An arginine on a loop stands beside a patch rich in acidic side chains on the BON domain-containing protein from Ferrovum sp. This patch, part helix and part strand, is the target site for a nanobody. Every structure and outcome here is computed, and none has been checked by experiment.

Target sequence: MHILKKTARMSLWFVMAVLIASCATRPPRTATELESDQQLEDAVTKQLARDPNLYARHIDVNAYRGVVTLSGFVFETTEPFEAAQVAARVPGVVSVSNQIQLEIMGRGGKR

Starting nanobody: DVQLQASGGGSVQAGGSLRLSCVASQNINIFKSMGWYRQVPGSQRERVALIVEGVSLYAGSVEGRFTISRDNAKNSIYLQMNNLKPEDSAVYYCRAKRGLEYWGQGTQVTVSS

The two are predicted to dock like this:
């Protein structure tokens, strides 16, 4: 009886340790995930460029497992929010991380 | 500042082959991705082939016929295009991405029946 209780407690700890270690590490993206992320980047980039209320030329789009990060800069205070809305409407986007900065020092190569 | 120079386009008969080259002005290891896009007049630029984080990705319409490769010593990527079809006719653009995108000037590929 006492030996069985000891063995069960050690087995539980091993199982718990394995599960924690497995949850702490993610494998690299598969080719399918990379393809999906590249398609999201292209789709979001296209939609931003089509929005007449955005100067999208300086917006960087990066996708990672469906999470789209928007970075770079824009010139109007309303543009970061609008860009995030445009990106969020693209099918397959899981969430949007909005890191766009407002450029206040000038035109920054507008055209 | 990154400069990309694409070359190797031309005219070939259907079933023929071409090899496109893109030379970068900087060490290509700095880019998260490099690859090829193509565009016909009146259409949007479409992705053809891409190396991203060491993995080669292809559009379904070219898979098995086109091969992208990289030569770090020459700061170059290549697109070997085999069994060319008339629908492959387009202007081909090299793209590199670190954060912002950088584009080469296009090179024309024309495939005749």
């Amino acid at each position: 009886m006492h030996i069985l209780k000891k063995t069960a407690r050690m087995s539980l700890w091993f199982v718990m340790a394995v599960l924690i270690a497995s949850c702490a590490t993610r494998p690299p993206r598969t080719a399918t995930e990379l393809e999906s992320d590249q398609q999201l980047e292209d789709a979001v980039t296209k939609q931003l460029a089509r929005d007449p209320n955005l100067y999208a030329r300086h917006i960087d789009v990066n996708a990672y497992r469906g999470v789209v990060t928007l970075s770079g800069f824009v010139f109007e205070t309303t543009e970061p929010f609008e860009a995030a809305q445009v990106a969020a409407r693209v099918p397959g986007v899981v969430s949007v991380s909005n890191q766009i900065q407002l450029e206040i020092m000038g035109r920054g190569g507008k055209r | 500042d990154v400069q990309l120079q694409a070359s190797g386009g031309g005219s070939v008969q259907a079933g023929g082959s071409l090899r496109l080259s893109c030379v970068a002005s900087q060490n290509i290891n700095i880019f998260k991705s490099m690859g090829w896009y193509r565009q016909v007049p009146g259409s949007q630029r479409e992705r053809v082939a891409l190396i991203v984080e060491g993995v080669s990705l292809y559009a379904g319409s070219v898979e098995g016929r086109f091969t992208i490769s990289r030569d770090n010593a020459k700061n170059s990527i290549y697109l070997q295009m085999n069994n060319l079809k008339p629908e492959d006719s387009a202007v081909y653009y090299c793209r590199a991405k670190r954060g912002l995108e950088y584009w080469g000037q296009g090179t024309q590929v024309t495939v005749s029946s």

Residues are numbered sequentially along each chain, not by an antibody scheme. At the start, the binder's E53 pairs with that arginine, target R29, while other CDR2 residues rest on target L34, E35 and Q38. Framework R47 forms salt bridges with target E35 and D42, and CDR3 reaches the strand at target D60 and V61. Each step makes substitutions in the baseline, the best design so far.

## Step 1: Polar residues in CDR3

What does G99S + L100H do? The pair is predicted to be advantageous and becomes the baseline. Binder L100 packs on target D60 and hydrogen-bonds to it through the backbone; histidine keeps the packing and bonds through its side chain, plausibly a better match for a carboxylate. S99 brushes target N62 as well as D60, and binder V55 gains packing on target A31. The credit cannot be divided between the substitutions.

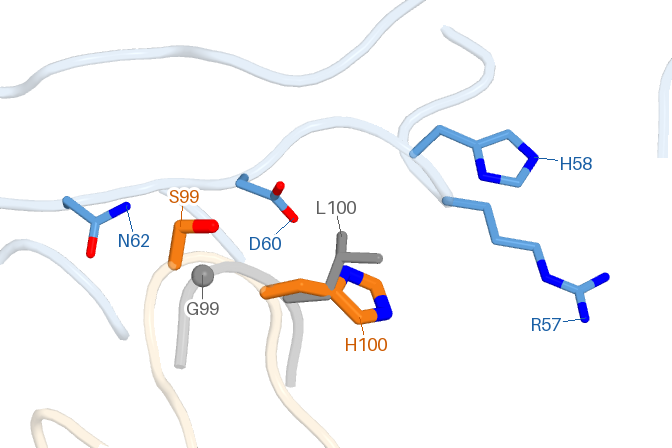
G99S + L100H near target D60 and N62, with old side chains in gray, new ones in orange and target residues in blue. Each close-up shows one of several predicted models, with close polar atoms joined by dashes; some don't hold up in repeat predictions, and the text doesn't count them.

## Step 2: The CDR2 leucines

How does L50Q + L57K fare? It is predicted to be severely damaging and is dropped. In the baseline, binder L50 packs on target Q38 and binder L57 on target L34. The variant has no reliable placement, so polar replacements may spoil a snug fit against the helix.

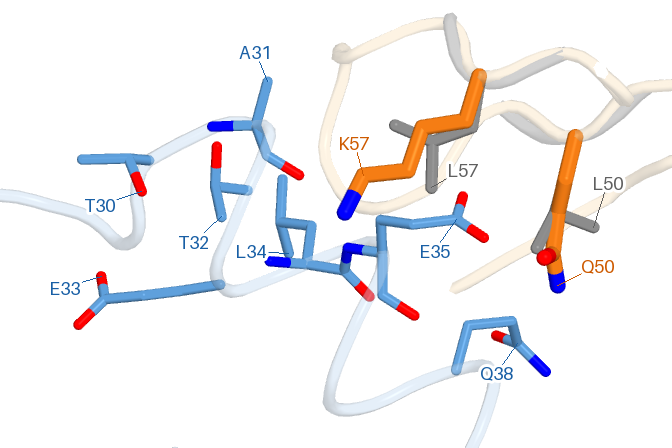
L50Q + L57K overlaid on the baseline pose, near target L34, E35 and Q38.

## Step 3: From acid to amide

What about E101Q alone? The change is predicted to be advantageous and is carried forward. Both side chains only graze target T45 from CDR3, so the contacts do not explain the gain. Removing a negative charge may ease the approach to an acidic surface.

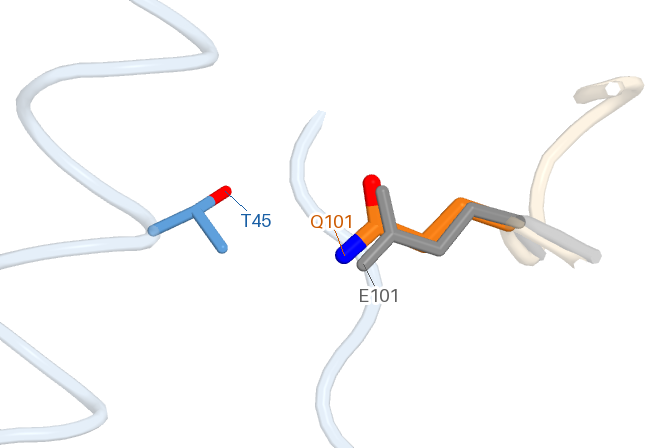
E101Q beside target T45.

## Step 4: Two basic residues

What follows from L50I + R95S + K97S? The prediction is heavily damaging, and the baseline stands. Binder K97 has a salt bridge to target E41 and a hydrogen bond to the backbone of target V61; serine makes neither. S95 loses arginine's light touch on target Q38 and D42, I50 hardly reaches Q38, and binder Y37 loses its bond to D42. The lost salt bridge is a likely contributor, though it is not tested alone.

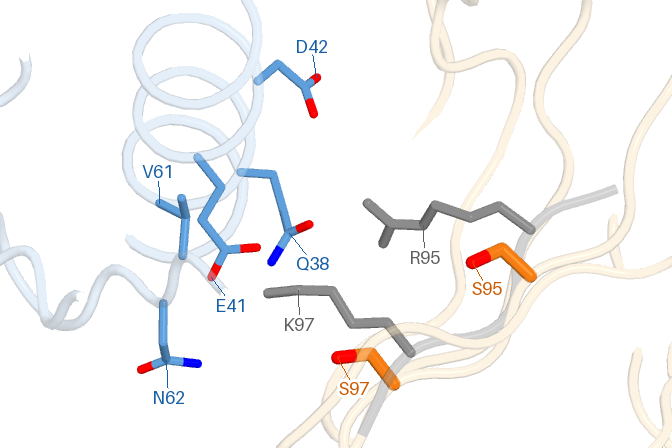
R95S and K97S with target Q38, E41, D42, V61 and N62.

## Step 5: Adding positive charge

How does the target receive E53K + H100R? This pair is predicted to be damaging and is set aside. Lysine at binder position 53 gives up the salt bridge to target R29. Arginine might seem a natural partner for target D60, yet it makes only glancing contact where histidine bonds and packs. Placement appears to matter more than overall charge.

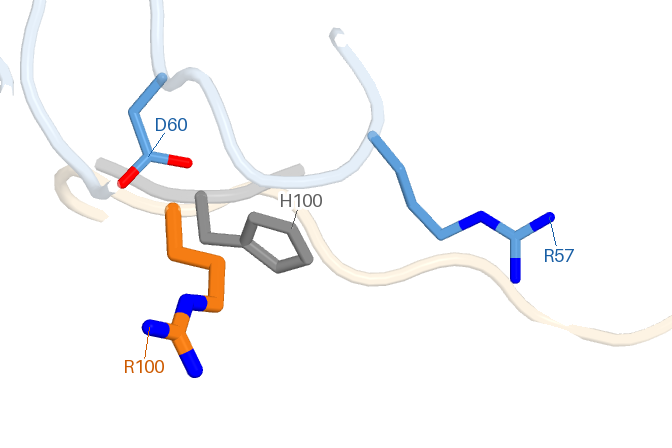
H100R near target R57 and D60.

## Step 6: Aromatics and a threonine

What happens with V55T + L57Y + R98F? The set is predicted to be strongly damaging and is not kept. Baseline V55 packs on target A31 and L34, L57 also covers L34, and R98 skims target N62. Added polarity and bulk may disturb the hydrophobic patch, but with no dependable pose the cause stays open.

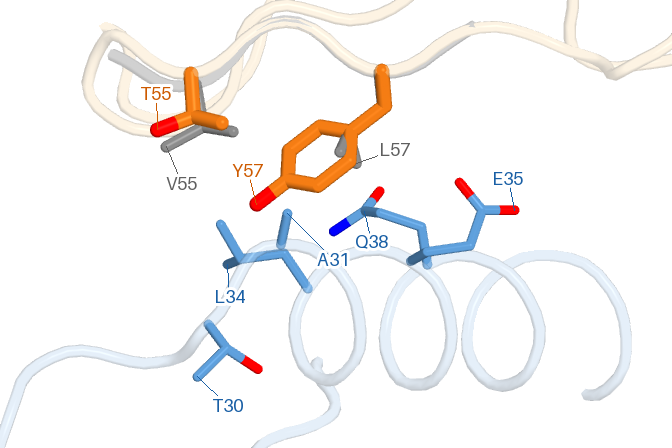
V55T and L57Y superimposed on the baseline pose, near target A31, L34 and E35.

## Step 7: Around the rim

What comes of I30S + K32R + S56P? Together they are predicted to be advantageous, and they form the new baseline. Binder positions 30 in CDR1 and 56 in CDR2 have no stable target contact before or after, and R32 sits near the like charge of target R29. These contacts do not explain the gain.

Elsewhere, binder V52 leaves target Q38, while framework Y37 hydrogen-bonds to it and R47 packs on it. Binder Q44 also gains packing on target R50. A subtle change in loop shape may seat the framework better.

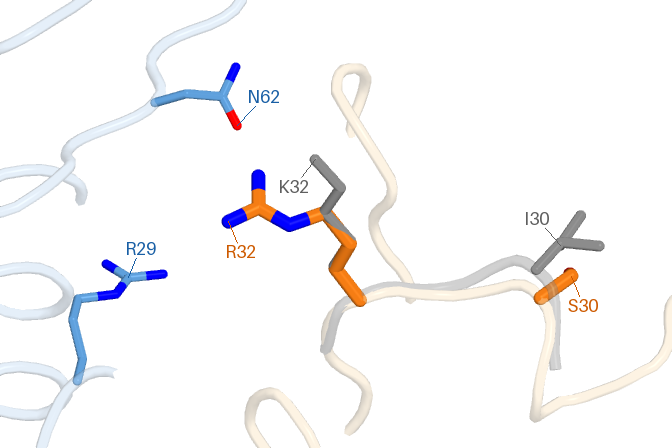
I30S and K32R with target R29 and N62.

## Step 8: Histidine at position 97

Where does L50I + K97H + R98N lead? The result is predicted to be very damaging, so it is discarded. Binder H97 hydrogen-bonds to target D60 but gives up lysine's links to target E41 and V61. I50 still packs on target Q38, while N98 loses a faint contact with target N62. Binder R32 gains a bond to N62, but Y37 and Q44 lose helix contacts, suggesting that the new bonds are a poor trade.

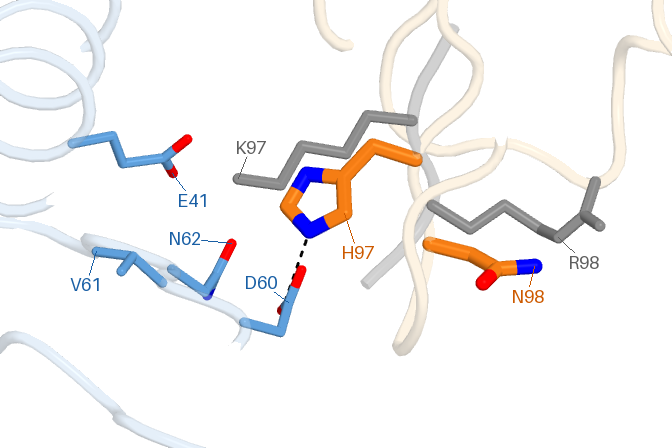
K97H and R98N among target E41, D60, V61 and N62.

## Step 9: Revisiting starting residues

What if R32K + S99G + H100L restores three original residues? That is predicted to be markedly damaging, and the baseline holds. By now, binder S99 hydrogen-bonds to target N62 through both backbone and side chain, and glycine loses these bonds. L100 packs on target D60 without histidine's hydrogen bond. K32 picks up a bond to N62, apparently too little to compensate.

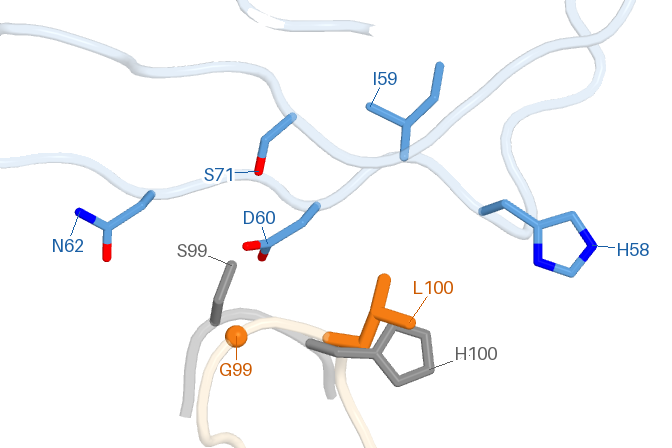
S99G and H100L beside target D60, N62 and S71.

## Step 10: Smaller side chains

How does L50T + H100G compare? It is predicted to be deeply damaging and goes no further. Binder T50 trades packing on target Q38 for a hydrogen bond, and G100 has no side chain to hold target D60. Binder Y37 also loses its contacts with target Q38 and D42, so the harm seems to spread into the framework.

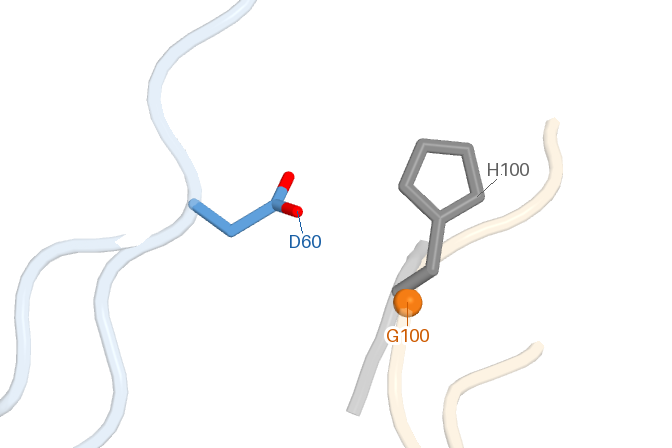
H100G at target D60, with the old binder overlaid on the new pose.

## Step 11: Two acids and a glycine

What is the effect of E53D + H100G + Q101E? The combination is predicted to be severely damaging, with no trustworthy pose, and is rejected. It shortens the binder's partner for target R29, removes the histidine facing target D60 and undoes step 3. Any of these could contribute.

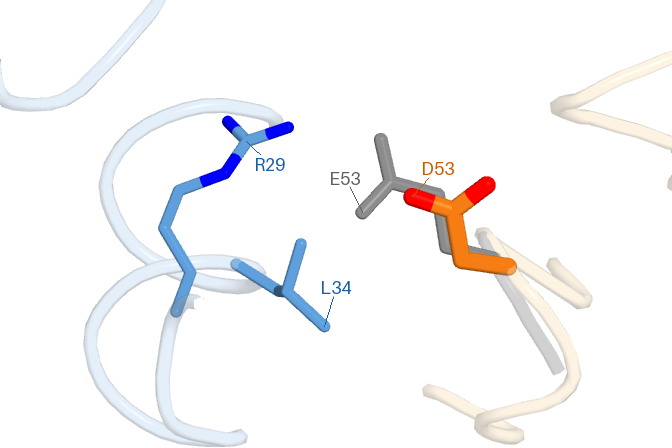
E53D placed on the baseline pose, near target R29 and L34.

## Step 12: Larger side chains

What does V55L + S99R bring? A heavily damaging prediction leaves the baseline unchanged. Both substitutions enlarge binder residues already in contact, V55 with target A31 and L34, and S99 with target N62. Crowding is plausible, but the variant's position is too uncertain to show it.

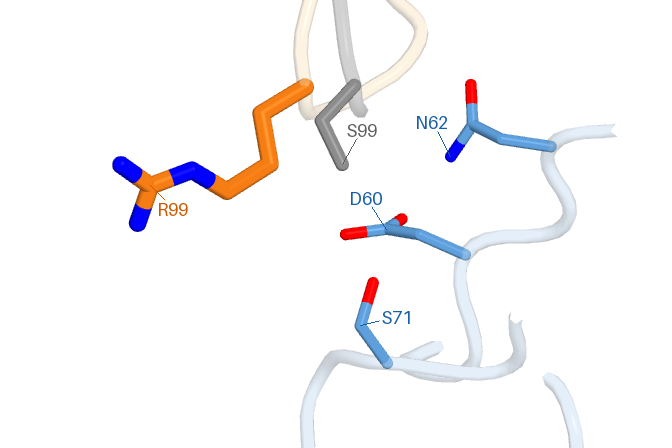
S99R overlaid on the baseline pose, near target D60, N62 and S71.

## Step 13: Arginine facing the helix

How does L57R + S99N turn out? It is predicted to be strongly damaging and is abandoned. Binder R57 forms a salt bridge with target E35 but loses leucine's packing on target L34 and E35. N99 keeps the backbone bond to target N62, with packing in place of serine's side-chain bond. Framework contacts with target Q38, K46 and R50 also disappear, and the new salt bridge seems not to cover these losses.

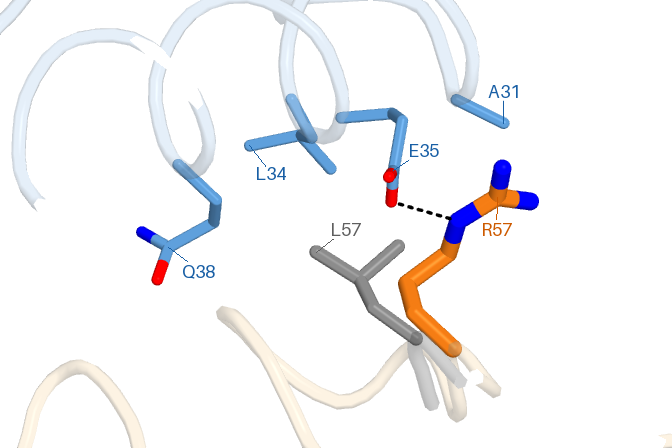
L57R with target A31, L34, E35 and Q38.

## Step 14: Position 99 alone

What does S99R do by itself? It too is predicted to be highly damaging and is not adopted. No convincing pose emerges, so this substitution could account for step 12 without V55L. A long arginine probably cannot fit where the binder's serine bonds to target N62.

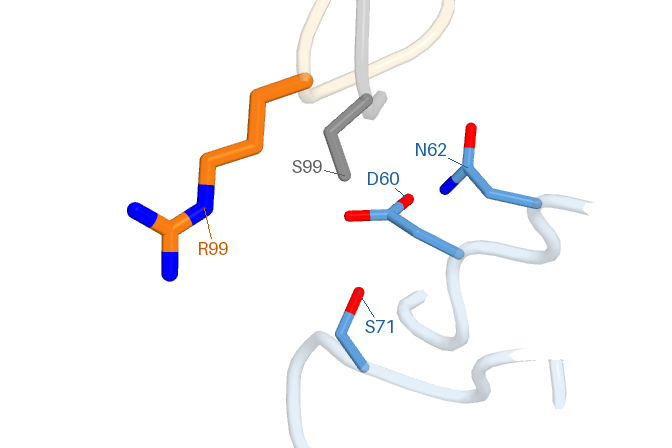
S99R alone, superimposed on the baseline pose beside target D60, N62 and S71.

## Step 15: Redistributing bulk

What about L50F + L57G + S99N? The trio is predicted to be very damaging, and the baseline stays. It puts a ring where binder L50 meets target Q38, strips the side chain covering target L34 and E35, and replaces the serine at target N62. The pose is unresolved, so no single cause can be assigned.

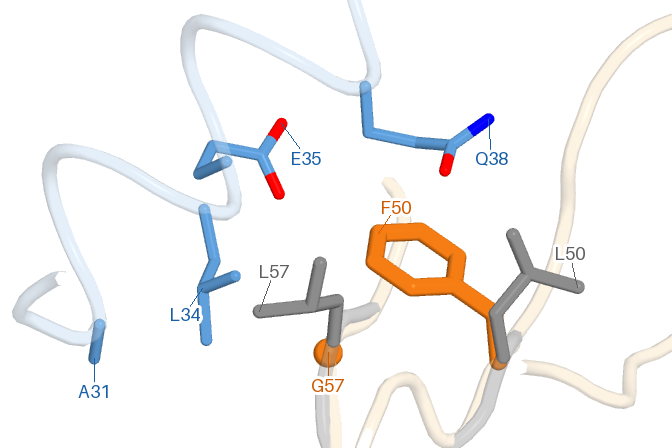
L50F and L57G laid over the baseline pose, near target L34, E35 and Q38.

## Step 16: Rings in CDR3

How does R95Y + K97W + S99Q perform? Its predicted effect is severely damaging, and it is left behind without a credible pose. Binder R95 only brushes target Q38, but tryptophan cannot reproduce the salt bridge from K97 to target E41. Glutamine may also be too long for serine's place at target N62.

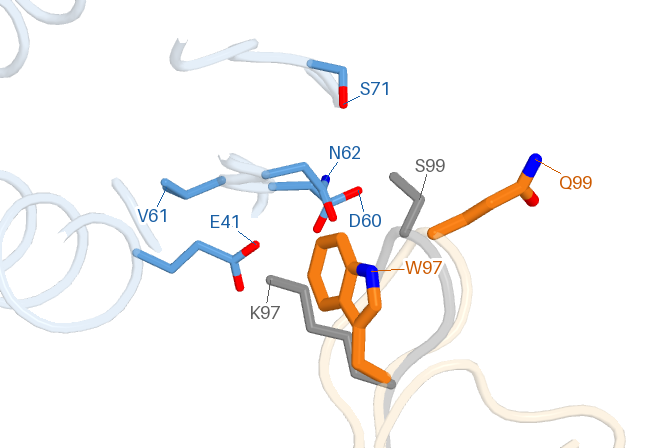
K97W and S99Q overlaid on the baseline pose, near target E41, V61 and N62.

## Step 17: A shift toward negative charge

What results from R32G + S99D? The pair is predicted to be greatly damaging and is not retained. Glycine removes the binder's like charge near target R29, while aspartate replaces the serine bonded to target N62 and could be repelled by nearby target D60. With no reliable pose, that remains an inference.

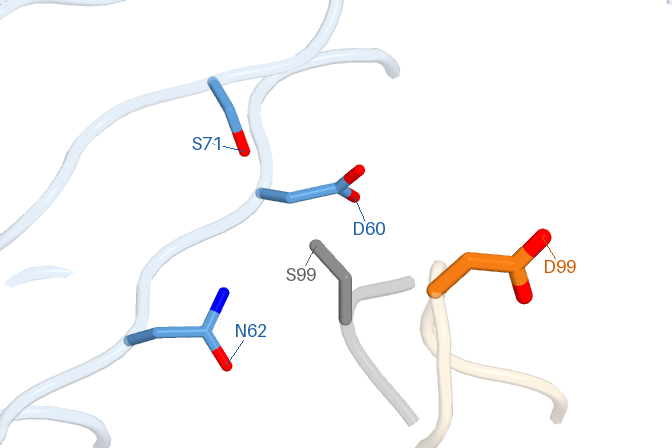
S99D placed on the baseline pose, near target D60, N62 and S71.

## The resulting design

The best design is the step 7 baseline, carrying I30S + K32R + S56P + G99S + L100H + E101Q. It is predicted to be far better than the start, with a confidently modelled interface.

Final nanobody: DVQLQASGGGSVQAGGSLRLSCVASQNINSFRSMGWYRQVPGSQRERVALIVEGVPLYAGSVEGRFTISRDNAKNSIYLQMNNLKPEDSAVYYCRAKRSHQYWGQGTQVTVSS

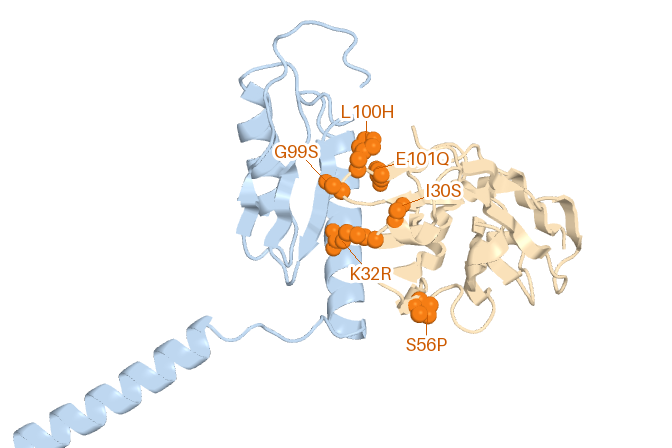
The final complex, with the target in pale blue, the binder in pale orange and side chains that differ from the start as orange spheres.

## What this target wants

In CDR3, the predictions favor a lysine at binder position 97 that reaches target E41 and V61, a small hydroxyl at 99 for target N62, and a histidine at 100 for target D60. Neutral glutamine is preferred to glutamate at 101.

Along the helix, they favor aliphatic packing from binder L50, V55 and L57 against target A31, L34, E35 and Q38, with binder E53 paired to target R29. The framework shares the load: Y37 bonds to target Q38 and D42, R47 pairs with target E35 and D42, and Q44 and E46 meet the basic end around target K46 and R50.

The predictions argue against arginine at binder position 99 and, less directly, against other large residues there, replacing K97 or H100, or trading CDR2 packing for polar contacts. Only E101Q and S99R are tested alone, so the other preferences rest on grouped substitutions and modelled contacts.